# Fitting a minibinder to a bacterial DUF3237 protein

A glutamate projects from a glycine-rich loop of the target, a bacterial DUF3237 domain-containing protein, beside strands lined with hydrophobic side chains. The starting design is a 71-residue helical minibinder that spans both features. All structures and binding effects described here come from computation, not from measurement.

Target sequence: MKEVLTIRVAITDCLEVKGKSECARMILFDGTCDCEYFKGKVLPGGVDTQKDLAGKETMLSARYILEGQDSEGQNCRIFIENNGQVDKNGQISAIPHIITDSNALSFLENAELKSTVEGIEGGVLVHIFLMS

Starting binder: VSAEERELEALGIAPLAHLIGLFAFGLVSEERLEERVRRNGVTPEQRERKERAADRSPPHIREEIKRILRQ

Modelled complex:
């Protein structure tokens, strides 16, 4: 397993609705990525849609587009949808899905990927791993 | 991340910075962050540093973080 993308995510707003049996949040964010395979930034519109059900773990579903350069210096975009949950110990595991217009990054589109989320000051660090 | 925080991770105790970030991102409840602060404490130096870092969060979130760190 190899970490192929690391995204530094900075929170810009949090919107919440508390219903009778569940709570929903939309965490708005921007961010940057500077790693071996890609250097760029999160385009406007990055959002993590979160849901709490009473007595259940928090669900997350982040959607965002990064724009920057691949390892060959070509301009490109990466769409990431990352779905997962927070367990009772506060550990986050997620399954990312990636779409890109980069030839150099196209190996990520059909890859087996896993993601973790690390809390940092001012936001989170999203780690994406190629499993094999 | 300090050597002390790495030792706490090995014992299954989440680092304060990790929980604050997840709290700000909606992935950890207020109660969970309060419990961590209550159980393991926060030194004056940690509090000052974490309060300064919280200024990078939106206003209502940073005020919640500061309130919790002061408990």
């Amino acid at each position: 397993m190899k970490e192929v993308l690391t995204i530094r995510v900075a929170i810009t707003d949090c919107l919440e609705v508390k219903g009778k049996s569940e709570c929903a949040r939309m965490i708005l964010f921007d961010g940057t990525c500077d790693c071996e395979y890609f250097k760029g930034k999160v385009l406007p519109g990055g959002v993590d849609t979160q849901k709490d059900l009473a007595g259940k773990e928090t669900m997350l579903s982040a959607r965002y587009i990064l724009e920057g350069q691949d390892s060959e210096g070509q301009n490109c975009r990466i769409f990431i949808e990352n779905n997962g949950q927070v367990d009772k110990n506060g550990q986050i595991s997620a399954i990312p899905h990636i779409i890109t217009d980069s030839n150099a990054l196209s190996f990520l589109e059909n890859a087996e990927l896993k993601s973790t989320v690390e809390g940092i000051e001012g936001g989170v660090l999203v780690h994406i791993f190629l499993m094999s | 991340v300090s050597a002390e925080e790495r030792e706490l991770e090995a014992l299954g105790i989440a680092p304060l910075a990790h929980l604050i970030g997840l709290f700000a991102f909606g992935l950890v409840s207020e109660e969970r962050l309060e419990e961590r602060v209550r159980r393991n404490g926060v030194t004056p130096e940690q509090r000052e540093r974490k309060e300064r870092a919280a200024d990078r969060s939106p206003p209502h979130i940073r005020e919640e973080i500061k309130r919790i760190l002061r408990q």

That glutamate is target Glu121. Below, residues belong to the binder unless marked as the target's. Each mutant is built from, and compared with, the current lead, meaning the best design so far.

## Around the glutamate loop

What does Ser29→Pro do at a loop position with no lasting target contact?

Prediction: Binding is essentially unchanged, and the starting design remains the current lead. Proline makes no lasting contact either.

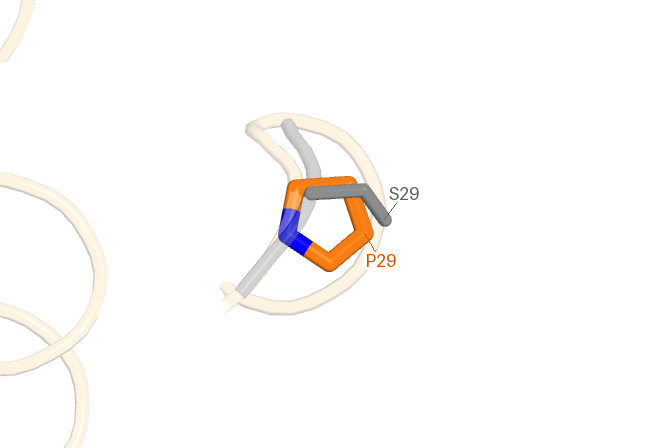
Ser29→Pro has no target residue near enough to draw; close-ups show the old side chain in gray, the new one in orange and target residues in blue. Here and below, any dashes link polar atoms that lie close in one sampled model; the text follows the consensus of the predictions, so the two can differ.

Lys50, in helix 4, also lacks a steady partner. What follows from Lys50→Phe?

Prediction: Affinity rises, making this the current lead. Phe50 rests against target Glu121, and neighbouring Arg49 gains packing and a salt bridge there. The ring may help hold the glutamate where the arginine can reach it.

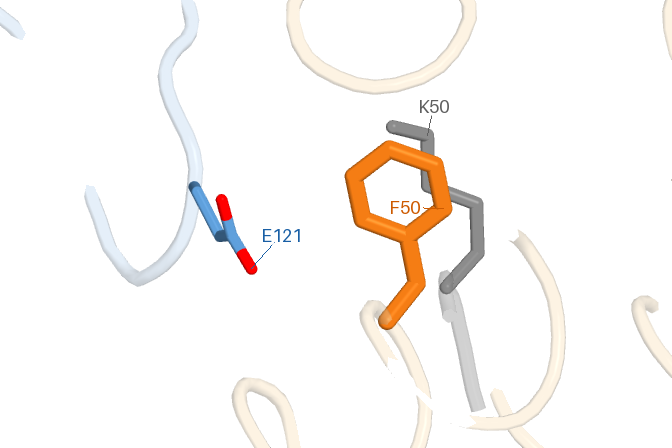
Lys50→Phe beside target Glu121.

Leu22, in helix 2, lies against target Ile92 and Gly119. How does Leu22→Tyr fare?

Prediction: Affinity falls sharply. Tyrosine hydrogen-bonds to the backbone of target Val117 and Gly119, but His18 loses its bond to that glycine and Leu27 leaves target Val86. The ring seems to make its contacts at its neighbours' expense.

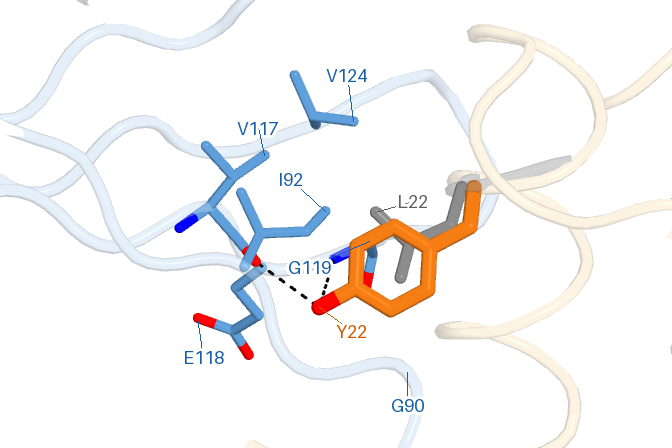
Leu22→Tyr among target Ile92, Val117, Glu118 and Gly119.

Loop residue Ser57 grazes target Ile11, while Ser29 and Glu48 (helix 4) have no steady partners. What about Ser29→Pro/Glu48→Ala/Ser57→Tyr?

Prediction: Binding is improved, and all three mutations carry forward. Tyr57 lies along target Ile11, Gly122 and Gly123, hydrogen-bonding to the last one's backbone, while Leu22 shifts to target Val117. Glycines leave backbone exposed for a flat ring to cover, which may explain the gain, though the tyrosine is not tested alone.

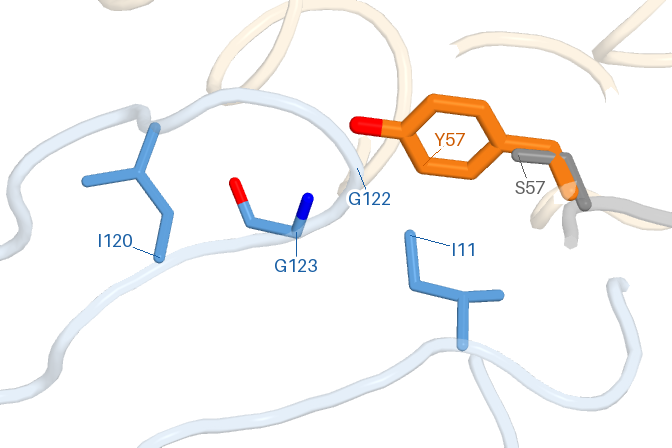
Ser57→Tyr with target Ile11, Ile120, Gly122 and Gly123.

## The rim and the hydrophobic strands

Does His60→Arg matter, at a helix 5 position without steady target contact?

Prediction: Affinity stays about level, so the mutation is not kept. Arginine finds no lasting partner.

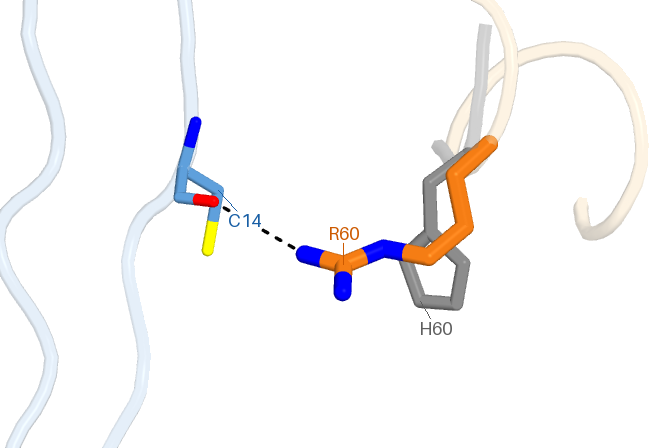
His60→Arg near target Cys14.

Loop residue Leu27 meets target Val86 and Val117, while Arg49 and Phe50 hold target Glu121. What comes of Leu27→Trp/Arg49→Phe/Phe50→Tyr?

Prediction: Binding is greatly reduced, and the mutant cannot be placed reliably on the target. Crowding by tryptophan and removal of the salt bridge are both plausible causes.

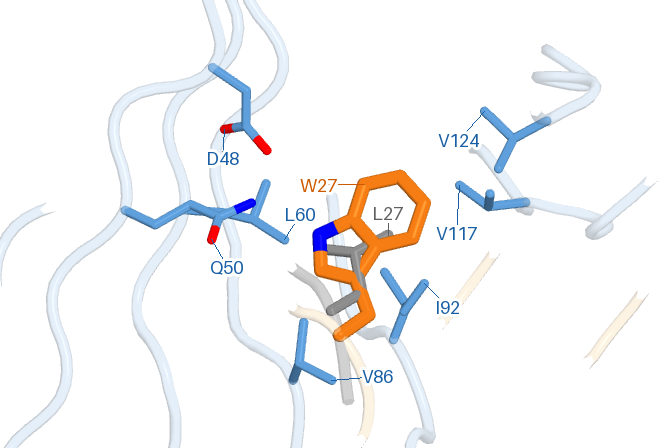
Leu27→Trp with target Leu60, Val86, Ile92 and Val117.

Ala17 (helix 2), Leu22 and Ala53 (helix 4) touch target Ile120, Val117 and Glu121, respectively. How does Ala17→Val/Leu22→Tyr/Ala53→Gly compare?

Prediction: Affinity falls steeply, and the binding geometry is uncertain. Tyr22 is a suspect, being unfavorable alone, and glycine may also loosen helix 4.

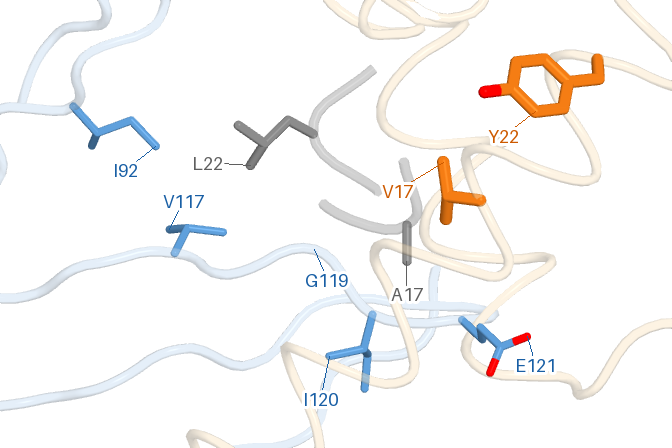
Leu22→Tyr and Ala17→Val, overlaid on the earlier design's pose, near target Ile92, Val117 and Ile120.

## The loop backbone and the binder's periphery

Arg56, in helix 4, hydrogen-bonds to the backbone of target Glu121 and touches target Gly122. What does the charge reversal Arg56→Glu do?

Prediction: Binding hardly changes, and the current lead stands. Glu56 keeps the glycine contact without the hydrogen bond, suggesting that neither that bond nor the positive charge is essential.

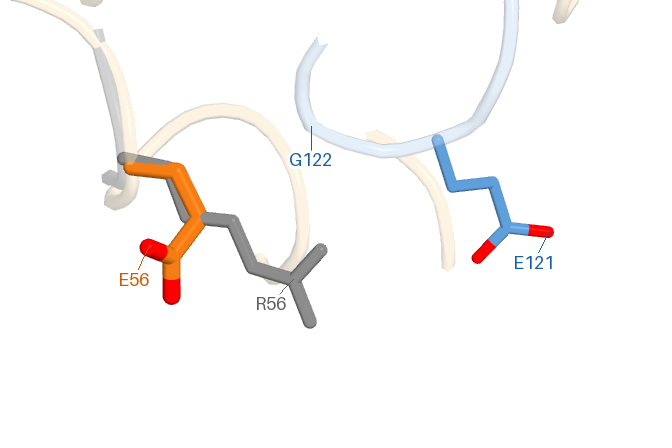
Arg56→Glu beside target Glu121 and Gly122.

His18, in helix 2, leans on target Glu118 and bonds to the backbone of target Gly119; loop residue Thr43 and His60 lack steady contacts. What about His18→Asn/Thr43→Ser/His60→Asn?

Prediction: Affinity is much the same, and none of these is adopted. Asn18 gives up the packing but still bonds to target Gly119, so a smaller polar side chain may suffice.

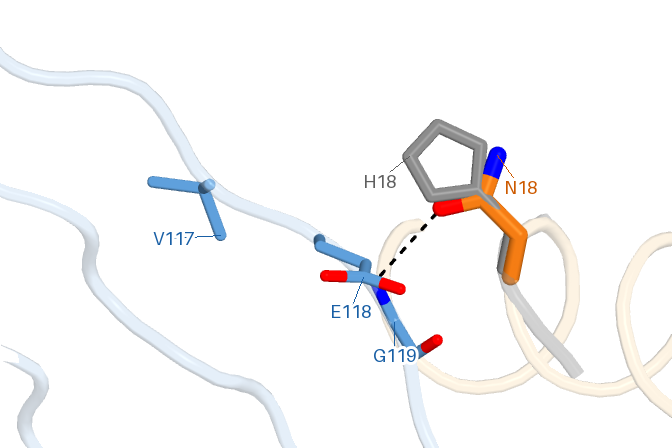
His18→Asn with target Val117, Glu118 and Gly119.

Ala14, in a loop, likewise has no steady partner. What happens with Ala14→Asp/Thr43→Ser/His60→Arg?

Prediction: Affinity rises, and this mutant becomes the current lead. Arg60 only brushes target Cys14 and Glu16, and the other two make no lasting contact. Ile13 now meets target Glu118 and Ile61 meets target Cys14, while Ala17 eases off target Ile120. The benefit may be indirect and cannot be assigned to one mutation; Arg60 alone was neutral.

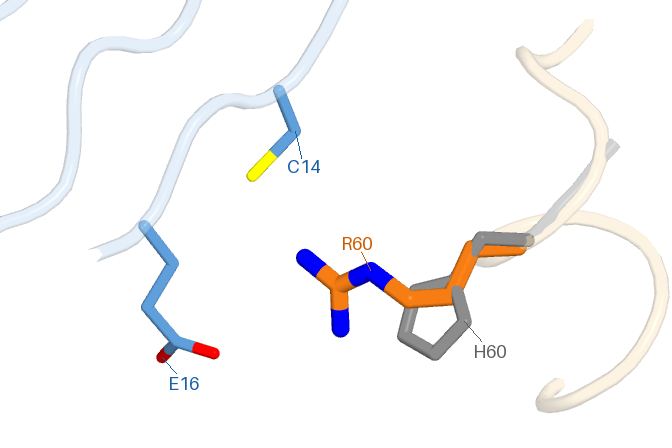
His60→Arg near target Cys14 and Glu16.

Arg62, in helix 5, makes no steady target contact. What does Arg62→Thr bring?

Prediction: Binding is reduced. Thr62 has no partner either, so local contacts do not explain the result. Farther away, Phe50 leaves target Glu121 and Tyr57 loses contacts with target Ile11 and Gly123, perhaps reflecting a shift in the binder's seating.

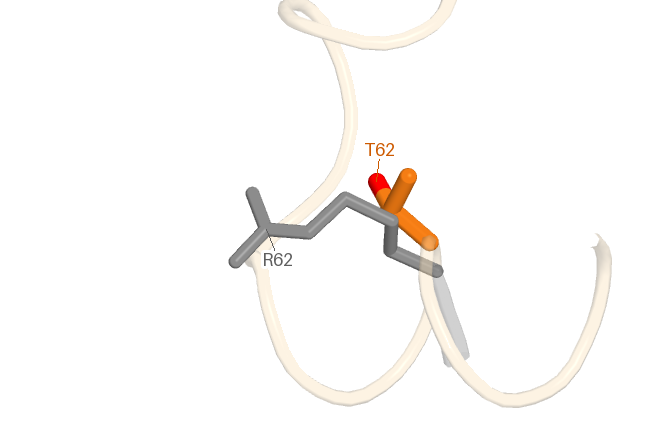
Arg62→Thr, with no target residue close enough to show.

## Charged side chains and the neighbouring strands

Arg49 lies against target Glu121 and forms a salt bridge with it. How does Arg49→Tyr fare?

Prediction: Affinity falls a long way. Tyrosine hydrogen-bonds to the glutamate, but Phe50 loses its contact there. Although Arg56 picks up a salt bridge to the same residue, it apparently cannot replace the charge and packing supplied from position 49.

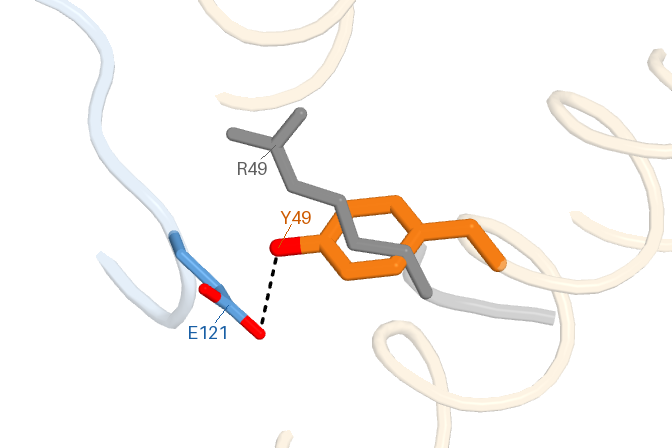
Arg49→Tyr beside target Glu121.

Loop residue Gly26 lightly contacts target Arg25 and Gln50. What does Gly26→Asp do?

Prediction: Binding is strongly reduced, despite a new salt bridge to target Arg25. Phe50 and Tyr57 lose their earlier contacts with target Glu121, Ile11 and Gly123. Glycine permits backbone shapes that other residues resist, and this turn may need that freedom.

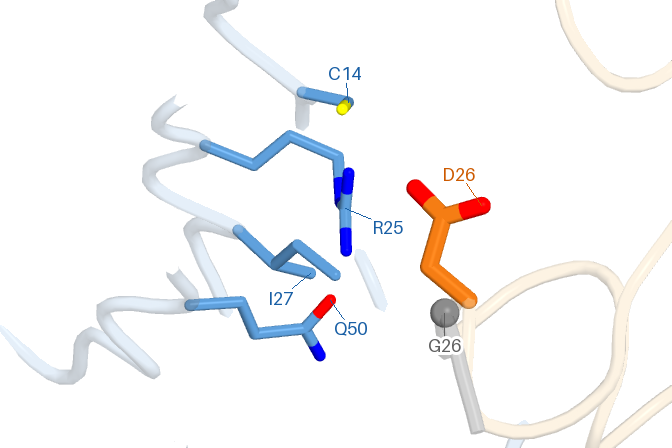
Gly26→Asp with target Cys14, Arg25, Ile27 and Gln50.

Pro58, in a loop, lies across target Ile11, Thr12 and Asp13. What follows from Pro58→Lys?

Prediction: Affinity falls markedly. Lysine retains only target Thr12 and forms no salt bridge with the aspartate, while Ile61 loses target Cys14. Proline's compact, rigid ring probably both fits this strand and steadies the binder's loop.

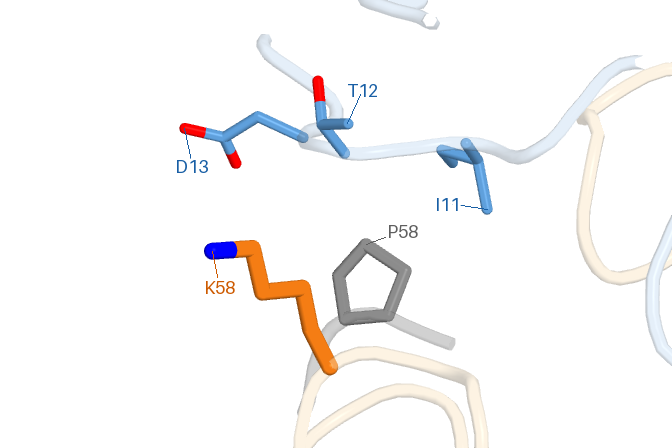
Pro58→Lys against target Ile11, Thr12 and Asp13.

## Helix 2 across the target's surface

Ala24, in helix 2, just reaches target Ile11. What about Ala24→Tyr?

Prediction: Binding is much reduced. Tyr24 covers target Ile11, Gly122 and Gly123, while Tyr57 loses that isoleucine and moves its hydrogen bond to target Gly122. The two rings appear to compete for one patch.

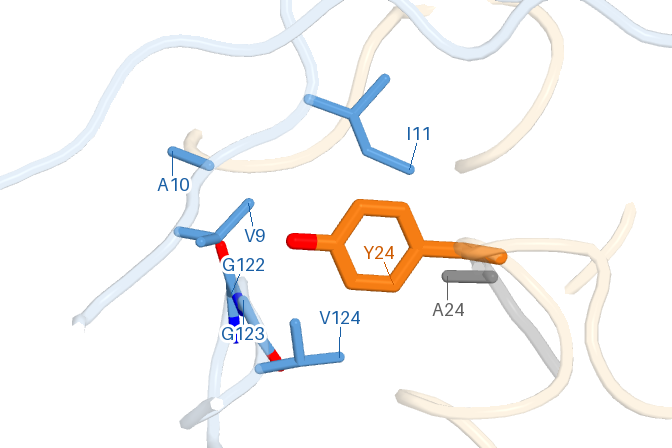
Ala24→Tyr near target Ile11, Gly122 and Gly123.

Phe25 nestles among target Val9, Ile11 and Val124, while Arg49 and Ala53 contact target Glu121. How does Phe25→Trp/Arg49→Ala/Ala53→Glu compare?

Prediction: Affinity falls heavily. Trp25 adds packing with target Ile27 and Phe29 and a hydrogen bond to target Asp48. However, Ala49 cannot form the salt bridge, and Glu53 brings a like charge against target Glu121. Those changes could explain the loss, leaving tryptophan's own effect unknown.

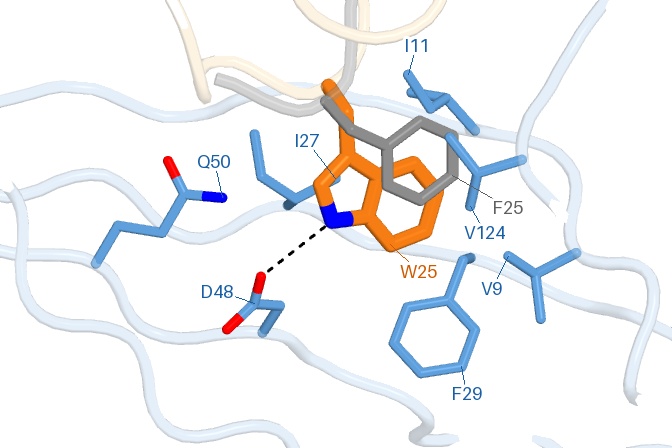
Phe25→Trp among target Val9, Ile11, Ile27, Phe29 and Asp48.

Leu22 touches target Val117, while loop residues Val28 and Pro29 skim the surface around target Lys88. What comes of Leu22→Trp/Val28→Gln/Pro29→Asp?

Prediction: Binding is reduced. Trp22 spreads over target Val86, Gly90, Ile92 and Val117, bonding to the last one's backbone. Gln28 and Asp29 make little contact, and Ile61 leaves target Cys14. As with tyrosine, an aromatic ring at position 22 may disturb the fit, though the loop mutations could share the blame.

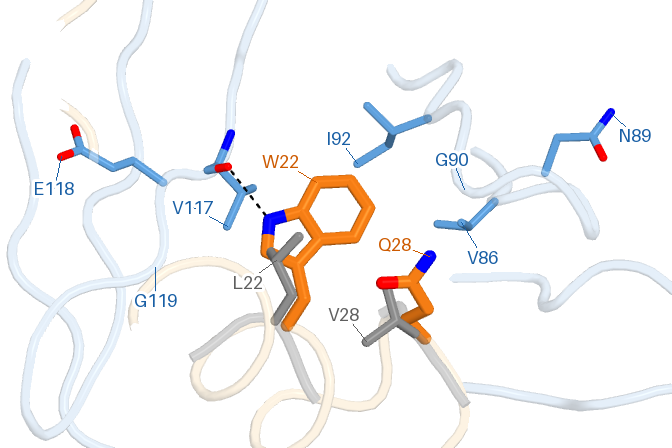
Leu22→Trp and Val28→Gln with target Val86, Gly90, Ile92 and Val117.

Phe25 occupies its hydrophobic patch, Arg32 in helix 3 grazes target Asn89, and Phe50 touches target Glu121. What does Phe25→Gly/Arg32→Lys/Phe50→Met do?

Prediction: Affinity falls. Gly25 keeps the backbone hydrogen bond to target Gln50 but loses the ring's packing. Lys32 bonds to the backbone of target Asn89, and Met50 still meets target Glu121. The missing ring is a likely cost, as is Asp14's approach to that similarly charged glutamate.

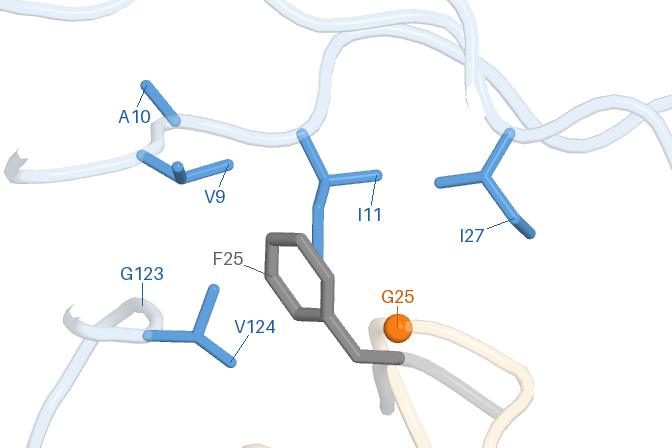
Phe25→Gly with target Val9, Ile11, Ile27 and Val124.

Ala17 makes only glancing contact with target Gly119, Ile120 and Glu121. How does Ala17→Ile fare?

Prediction: Binding is improved, giving a new current lead. Ile17 settles against target Ile120 and Glu121, probably filling space that alanine left open. Leu22 returns from target Val117 to Ile92. Phe50 leaves target Glu121 and Tyr57 leaves target Ile11, so neither contact seems indispensable.

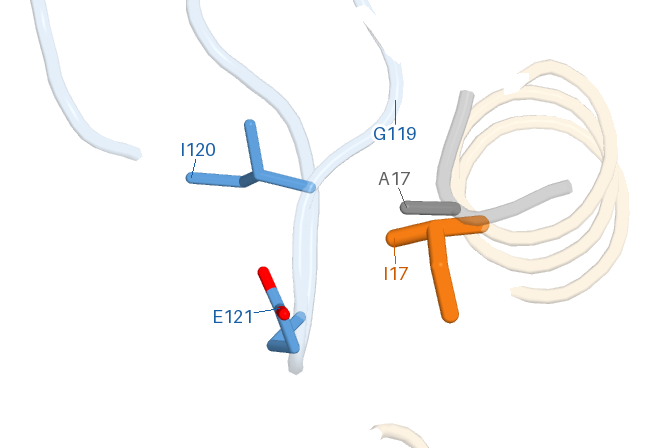
Ala17→Ile beside target Gly119, Ile120 and Glu121.

## The whole interface

This last mutant is the best design overall, with predicted affinity far above that of the start. It carries Ala14→Asp/Ala17→Ile/Ser29→Pro/Thr43→Ser/Glu48→Ala/Lys50→Phe/Ser57→Tyr/His60→Arg, and its interface is modelled with confidence.

Final binder: VSAEERELEALGIDPLIHLIGLFAFGLVPEERLEERVRRNGVSPEQRARFERAADRYPPRIREEIKRILRQ

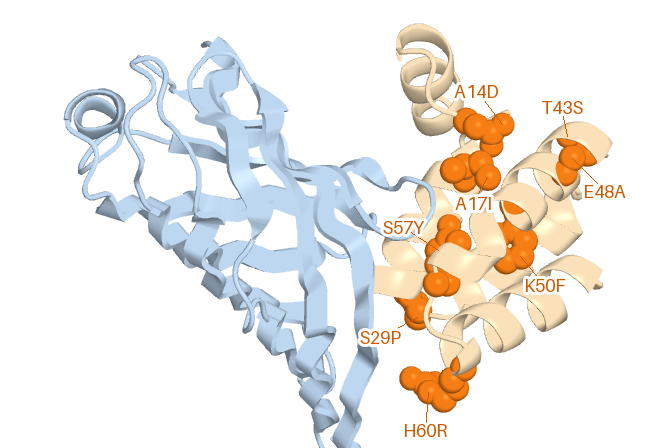
The final complex, with the target pale blue, the binder pale orange and side chains that differ from the start as orange spheres.

On the target's strands, the predictions favor close hydrophobic packing. Phe25 sits among target Val9, Ile11, Ile27, Phe29 and Val124, leucines at 22 and 27 gather around target Ile92, and Pro58 covers target Ile11 to Asp13. Positions 24 and 26 do best with their small alanine and glycine.

At the glutamate loop, they favor Arg49 paired with target Glu121 and a branched hydrophobic residue, isoleucine, at 17. Phenylalanine at 50 helps when introduced, perhaps indirectly. The best design also has a small Ala53, a tyrosine at 57 against the loop's backbone, and a side chain at 18 that hydrogen-bonds to target Gly119. Positions 56 and 60 appear more tolerant.

The predictions argue against aromatic rings at 22 and 24, removing the charge at 49, and replacing Gly26, Pro58 or even the outlying Arg62. A new hydrogen bond or salt bridge does not ensure higher predicted affinity when it disturbs the surrounding fit.